Designing a minibinder against Csm2

The target is the CRISPR system Cms protein Csm2 from Eubacteriales.

Target sequence: MVLEKTNYVDKAEDVVSELVRDKEGKLLLTTTKIRSLLSMVSTIYNEVLHYPSDKLNEDIVERLKYLKMRFAYEAGREDNNKKEKKNGKKIENPIRNLIRVAEIFETIEWIGDDKQRCILFCKYMESIVAYHKFYGGKD

Starting binder: MPEEPTEEELEYFEELYDLLENGGSEEKFFKAFDRLYELLFGAEEGDDEEEFELFMERYERFKEERERRRR

Computed backbone of the complex, before any changes:
Amino acid sequence: MVLEKTNYVDKAEDVVSELVRDKEGKLLLTTTKIRSLLSMVSTIYNEVLHYPSDKLNEDIVERLKYLKMRFAYEAGREDNNKKEKKNGKKIENPIRNLIRVAEIFETIEWIGDDKQRCILFCKYMESIVAYHKFYGGKD
Amino acid sequence: MPEEPTEEELEYFEELYDLLENGGSEEKFFKAFDRLYELLFGAEEGDDEEEFELFMERYERFKEERERRRR
């Protein structure tokens, strides 16, 4: 996904509006889970915000790739997908749902080594967490 | 003692590496990661940060070995 200074907040709200909800209409993704994911993004943001070049070094680029693995790990820990085999229907895991709807992996690939794109991604993720809190995710 | 990956583990290490370097479908990425993680640590539900750190260390060893063989 291509993010711009003029649109990432609106895209973040659209993402939260599309996230999977339970039968009662509550967001299935918990506040605890989404904050855990954001903490990793915030660590990258703090390092990149004042980075002295428009191009990130290979270590930071590799950390963005490893972020994809961390998201896959967190998705794997979410029981809904791994434990739902006996129900006959699979409910999309709320973390996988977030990754797909927010196009997180595509957006990480779009960053490449570009500092400003990385900052936009981090701000986009912060905006998603803010809208999730506003719309009342489960605890 | 060095731990060598099994043939099956190596296949999933290679697939995961390709997906990270060149991109690919989310479904392929999740499947490869989940299968490799299960092969290394079992299917038990884990909340252990050390287990994920060990996974990343094994991935780094795979990358180093891969790079050495391509020279």

All structures and effects described here are computed by modelling the complex, and none is measured.

The starting binder is the first reference, and the first variant makes the replacements G23K, G46K and Y59M. Both loop glycines only graze the target, while Y59 rests on target M69. Predicted affinity falls sharply, so the reference stays. M59 still reaches M69, but neither lysine finds a partner and the binder shifts. The loops may need glycine's flexibility.

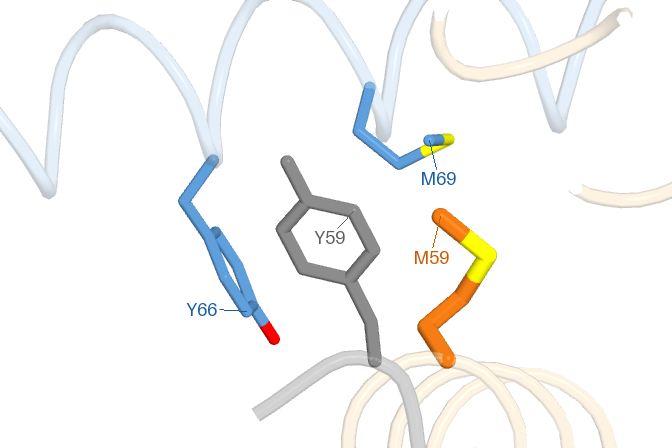
Y59M near target Y66 and M69, with the old side chain gray, the new one orange and target residues blue. In every panel, a dashed line is a polar contact in that particular model; the text goes by what most predictions agree on, which may be fewer bonds.

Next come L16N, E60K and K63E. L16 brushes target M69, E60 hydrogen-bonds to target Y66, and K63 pairs with target E62. This is a much poorer predicted binder. E63 switches to target K65, but N16 and K60 hold nothing, and binder L20 leaves K65 and M69. The new salt bridge apparently cannot cover these losses.

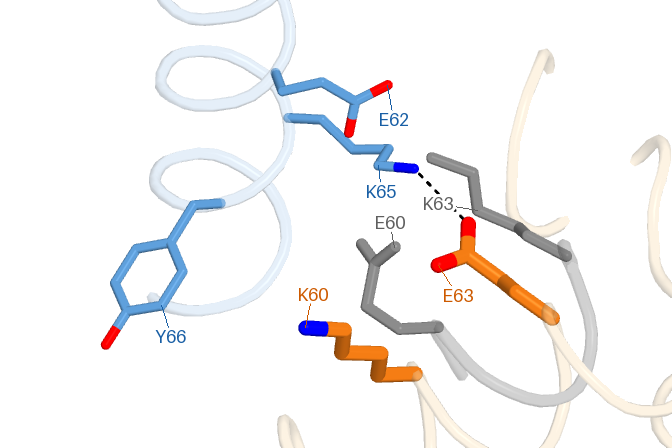
K63E and E60K near target E62, K65 and Y66.

E26T and E49D change two acids. E26 lies against target R100 and F105, close to the like-charged E106, and E49 pairs with target R70. The predicted effect is positive, making this the reference. T26 keeps F105 and hydrogen-bonds to E106, plausibly relieving repulsion, while D49 reaches both R70 and R77. Either replacement could be responsible.

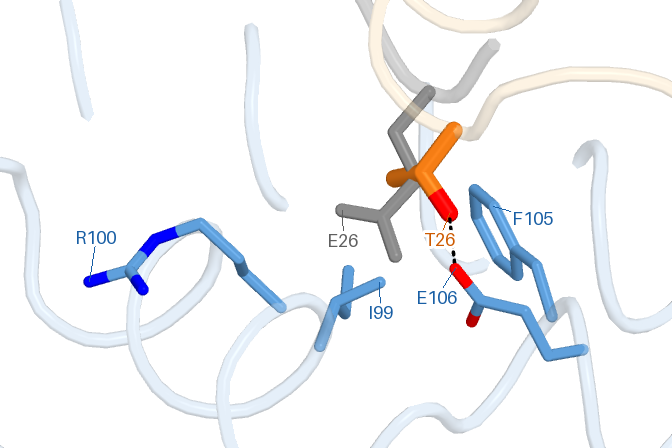
E26T near target I99, R100, F105 and E106.

The following variant combines L20K, E21V and D49N. L20 sits against target K65, K68 and M69, E21 pairs with K65, and D49 with the two arginines. Predicted affinity falls steeply. The model cannot place the binder reliably, so there are no contacts to read. Putting a lysine beside two target lysines while removing two salt-bridging acids is a plausible cause.

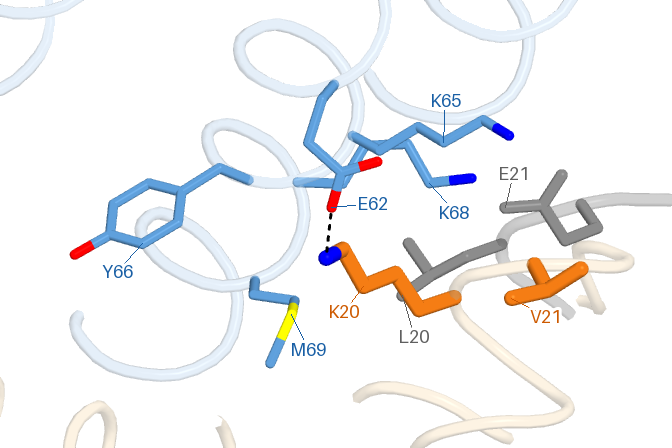
L20K and E21V near target E62, K65, K68 and M69.

F29Y, K31S and F33M all lie in the second helix. F29 touches target K68, M69, A72 and F105, F33 touches M69, A72 and Y73, and K31 has no lasting contact. Predicted affinity rises, and all three are carried forward. Y29 stays on F105 and adds hydrogen bonds to target K68 and E109, suggesting that a hydroxyl suits this polar rim. M33 keeps A72 and Y73, and S31 stays free.

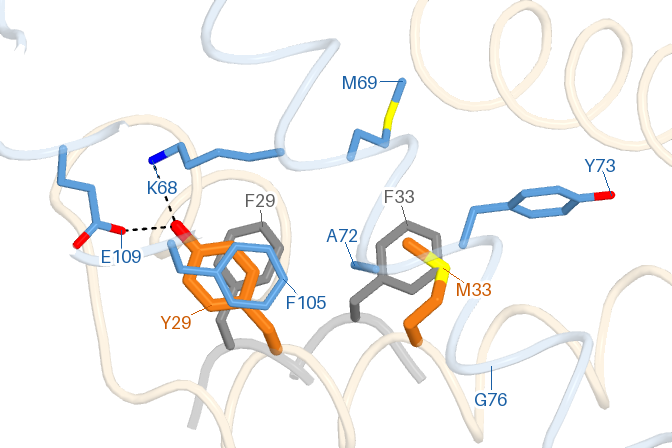
F29Y and F33M near target K68, A72, Y73, F105 and E109.

Then come F30L, D34N and A43D. F30 nestles among target A75, R96, I99, R100 and F105, D34 pairs with R96, and A43 is free. The predicted effect is strongly negative. L30 retains only R96 and F105, N34 turns to target D79 and N80, and D43 hardly engages. Leucine may be too small for the space the ring fills.

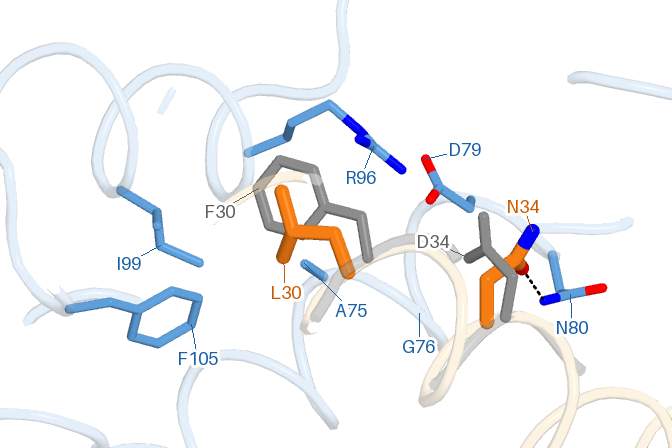
F30L and D34N near target N80, R96, I99 and F105.

E38D, D49E and E60K follow. E38 skims target N80, D49 pairs with target R70, and E60 hydrogen-bonds to target Y66. The result is a poorer predicted binder. D38 touches nothing, and K60 loses the hydrogen bond. E49 adds target Y73 and R77, but binder E51 and F52 give up contacts there, so the longer acid may simply displace its neighbours.

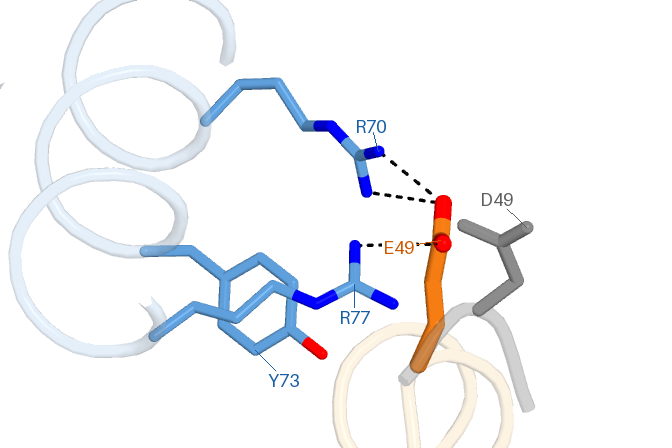
D49E near target R70, Y73 and R77, with the old binder superimposed on the new pose.

Another variant carries E45L, D48E and F55L. E45 is a free loop residue, D48 engages target R70, Y73 and R77, and F55 lies on target M69. The predicted effect is positive, and this becomes the reference. L45 settles against R77, E48 extends to a third salt bridge with target K33, and L55 covers both M69 and Y73. Each could contribute to a closer fit around Y73 and R77.

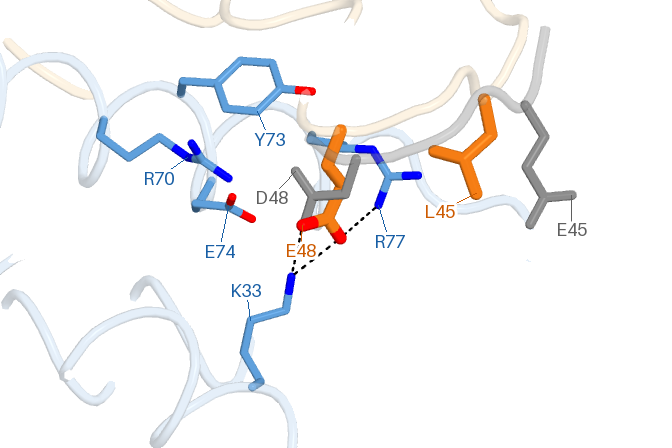
D48E and E45L near target K33, R70, Y73 and R77.

E51V and L55Y probe the same area. E51 hydrogen-bonds to target Y73 and pairs with R77, while L55 touches M69 and Y73. Predicted affinity drops a long way. Neither new residue keeps a contact, and binder L45 leaves R77. Valine cannot supply the polar bonds, and tyrosine may fit poorly in leucine's place.

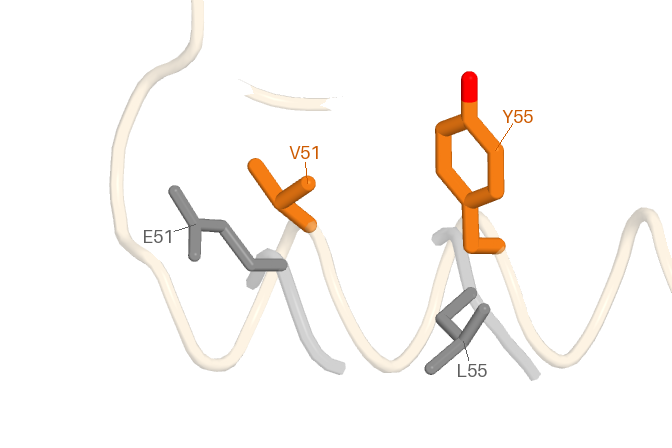
E51V and L55Y, with the old binder superimposed on the new pose and no target residue near enough to draw.

Next are D34T and Y37I. D34 pairs with target R96 beside the acidic D79, and Y37 lies along target Y73, G76, R77 and N80. Predicted affinity is essentially unchanged, and the reference stays. T34 hydrogen-bonds to D79, and I37 keeps everything but N80. An aliphatic side chain seems able to stand in for the ring.

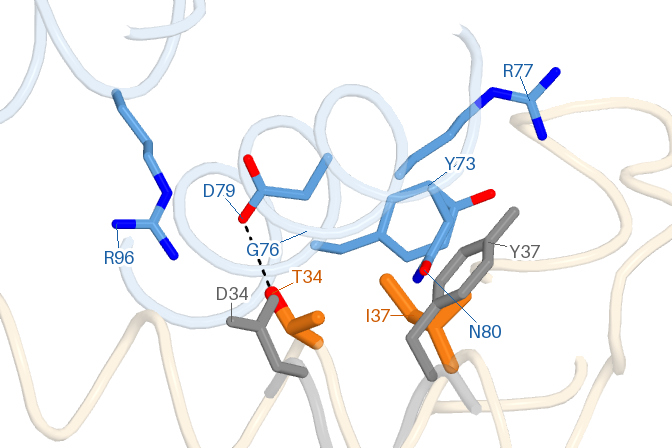
Y37I and D34T near target Y73, R77, D79 and R96.

E21A and D34E alter acids that pair with target K65 and R96, respectively. The predicted effect is neutral, so neither is kept. E34 preserves its salt bridge, while A21 hardly reaches K65. The bridge from position 21 may be worth little because the acid also sits near target E62.

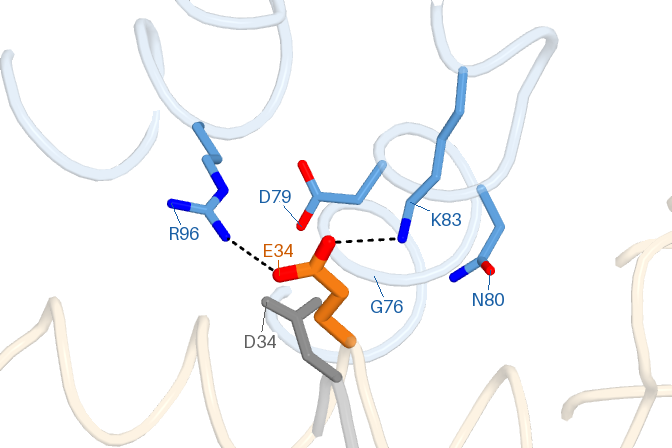
D34E near target D79, N80 and R96.

T26S, F30Y and F41R come together. T26 touches target F105 and E106, F30 contacts target A75, R96, I99 and F105, and F41 grazes target Y73. This is a far poorer predicted binder. S26 keeps its hydrogen bond but loses F105, Y30 touches only R96 and R100, and R41 barely engages. The hydrophobic patch is left uncovered, perhaps because it cannot accommodate the tyrosine hydroxyl.

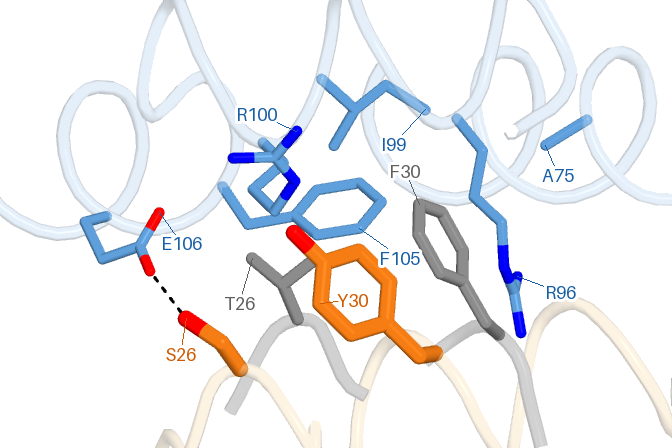
F30Y and T26S near target R96, I99, F105 and E106.

The next set is E21P, F30V and Y37F, at residues facing target K65, the I99 and F105 patch, and the Y73 to N80 stretch. Predicted affinity falls heavily. F37 keeps most contacts, but V30 misses I99 and F105, and binder Y29 loses both hydrogen bonds. Valine's short reach and a proline distorting the first helix are both plausible causes.

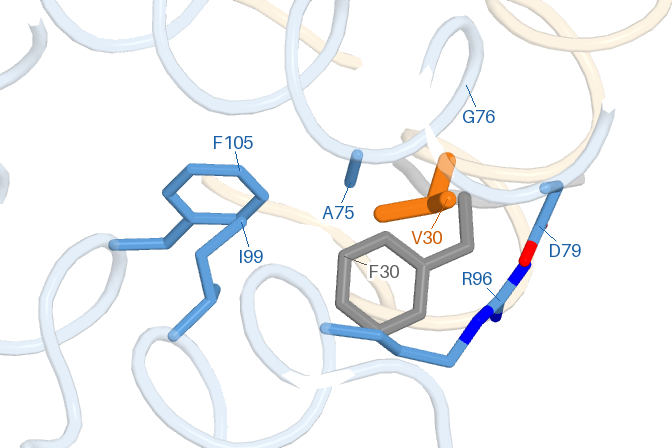
F30V near target A75, R96, I99 and F105.

L19H, Y29V and L45Q follow. L19 skims target K68 and E109, Y29 hydrogen-bonds to both, and L45 rests on target R77. The predicted effect is negative. H19 gains a backbone hydrogen bond with K68, and Q45 bonds to the backbone at R77 and N80, but V29 keeps only F105. Losing the tyrosine's interactions probably outweighs those gains.

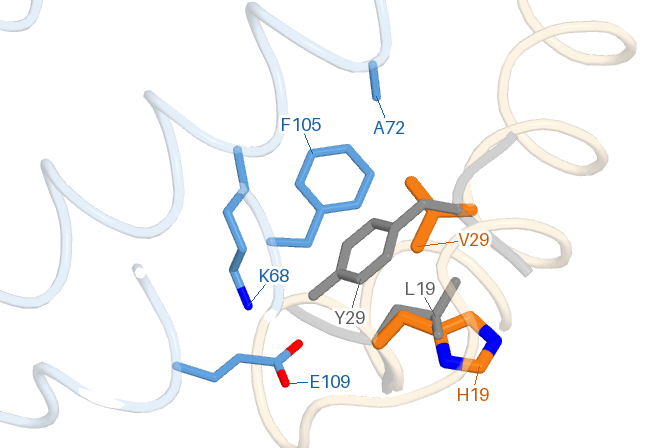
Y29V and L19H near target K68, F105 and E109.

Then come L20P, G46Q and E48Y. L20 lies on target K65, K68 and M69, G46 makes a backbone hydrogen bond with target R77, and E48 bridges to K33, R70 and R77. Predicted affinity is much lower. Q46 keeps its bond, but P20 loses leucine's contacts, and Y48 exchanges three salt bridges for hydrogen bonds and packing. A disturbed helix and the missing charge could both matter.

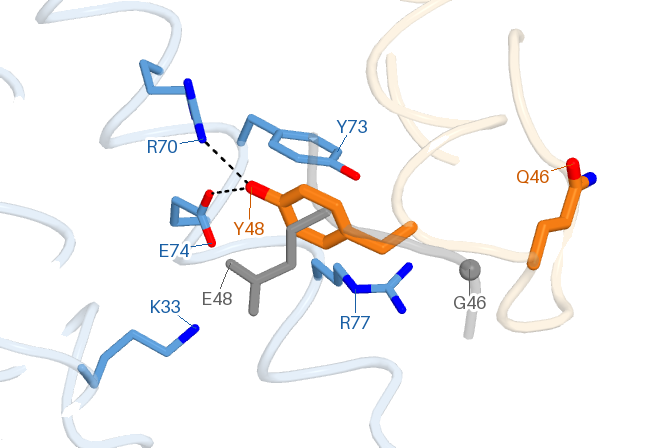
E48Y and G46Q near target K33, R70, E74 and R77.

Another variant combines T26E, F41L and E51H. T26 hydrogen-bonds to target E106, F41 grazes target Y73, and E51 holds Y73 and R77. The predicted effect is markedly negative. E26 again puts an acid beside E106, H51 scarcely reaches Y73, and L41 is free. Renewed repulsion and the lost salt bridge to R77 are the likely costs.

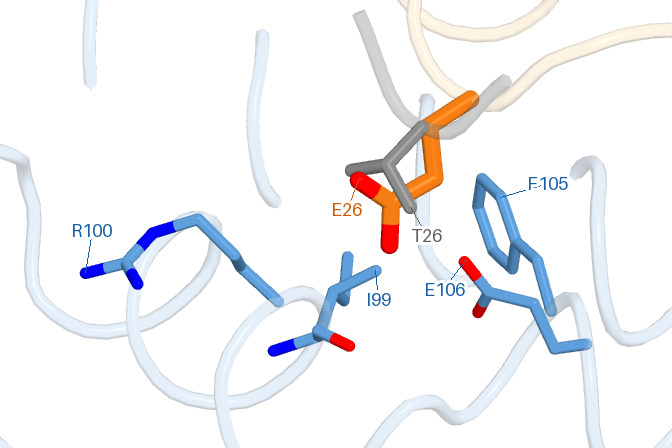
T26E near target I99, F105 and E106.

T26Y and E60L replace residues that hydrogen-bond to target E106 and Y66, respectively. Predicted affinity holds about level, leaving the reference in place. Y26 keeps its bond and spreads over target I99, R100 and F105, while L60 rests on Y66. Position 26 seems to have room for a large neutral residue, and the hydrogen bond from E60 looks dispensable.

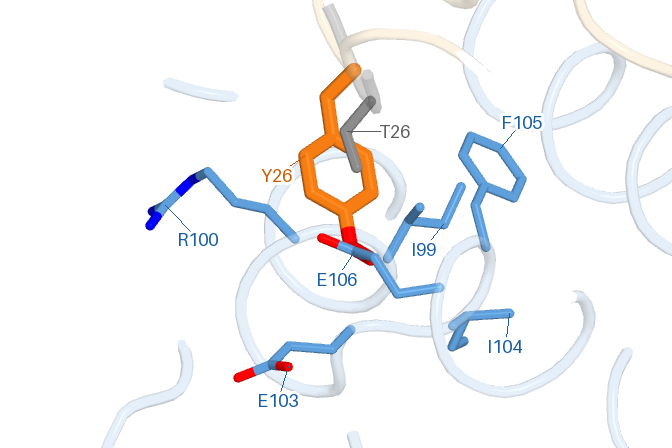
T26Y near target I99, R100, F105 and E106.

F30V, E48L and Y59I change residues on the target's I99 and F105 patch, its basic cluster around R70, and its Y66 and M69. This is a much poorer predicted binder, with no dependable placement on the target. Weakening three separate sites at once may explain it, though their shares cannot be separated.

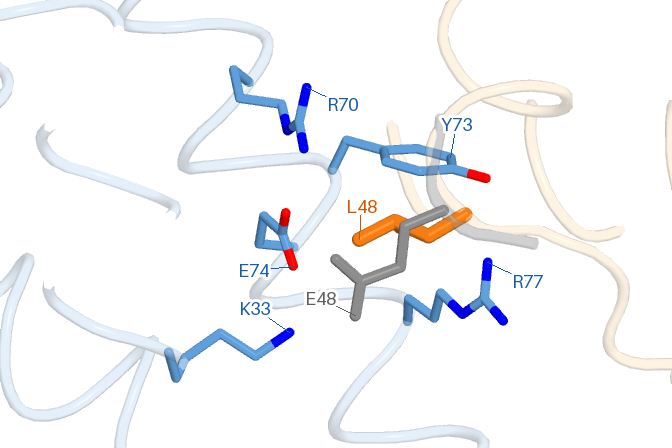
E48L near target K33, R70, Y73 and R77.

D34T and Y37D alter the residues facing target R96 and the Y73 to N80 stretch. Predicted affinity falls sharply. T34 hydrogen-bonds to R96, and D37 bonds to N80 but abandons Y73, G76 and R77. Since D34T was tolerated alongside I37, the difference points to position 37, which appears to need nonpolar bulk.

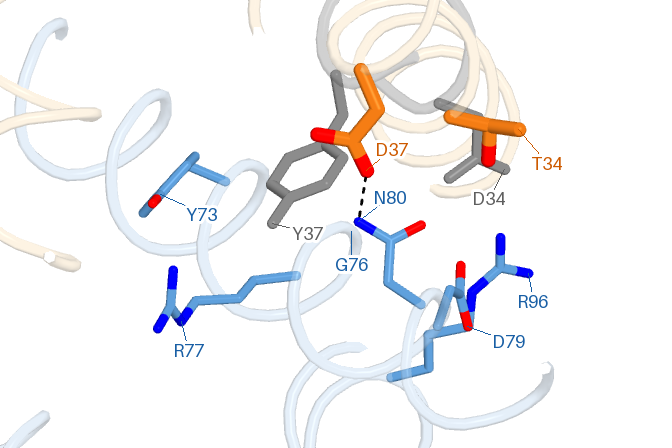
Y37D and D34T near target Y73, R77, N80 and R96.

The best design carries E26T, F29Y, K31S, F33M, E45L, D48E, E49D and F55L, and is a far better predicted binder than the start.

Final binder: MPEEPTEEELEYFEELYDLLENGGSTEKYFSAMDRLYELLFGAELGDEDEEFELLMERYERFKEERERRRR

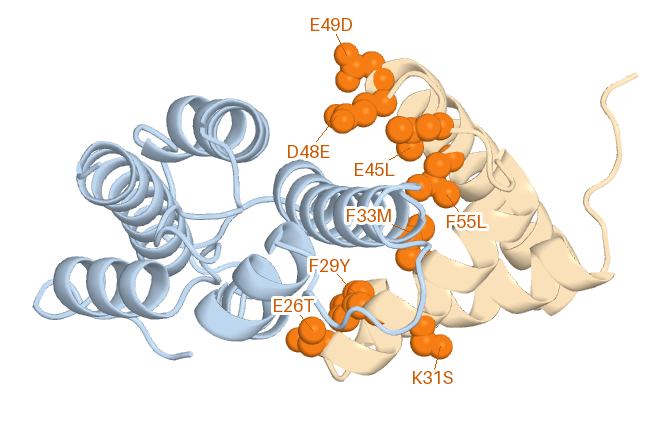
The final complex, with the target pale blue, the binder pale orange and side chains that differ from the start as orange spheres.

The predictions favor a binder that covers the target's exposed hydrophobic residues and matches the charges around them, although most evidence comes from combined replacements. Binder L20, M33, F52, L55 and Y59 cover the strip from target K65 through M69 to Y73. Position 30 favors phenylalanine against target I99 and F105, since every variant with leucine, valine or tyrosine there fares much worse. Position 37 favors a sizeable hydrophobic side chain, either tyrosine or isoleucine.

At the edges, the predictions favor tyrosine at binder position 29 to reach target K68 and E109, and a neutral hydrogen-bonding residue at 26 that also touches F105. Acids at 48, 49 and 51 suit the target's K33, R70 and R77, with L45 lying against R77. Positions 21, 34 and 60 tolerate some change. The things to avoid are an acid beside target E106, aspartate at 37, loss of the acids facing the arginines, and proline or lysine at 20.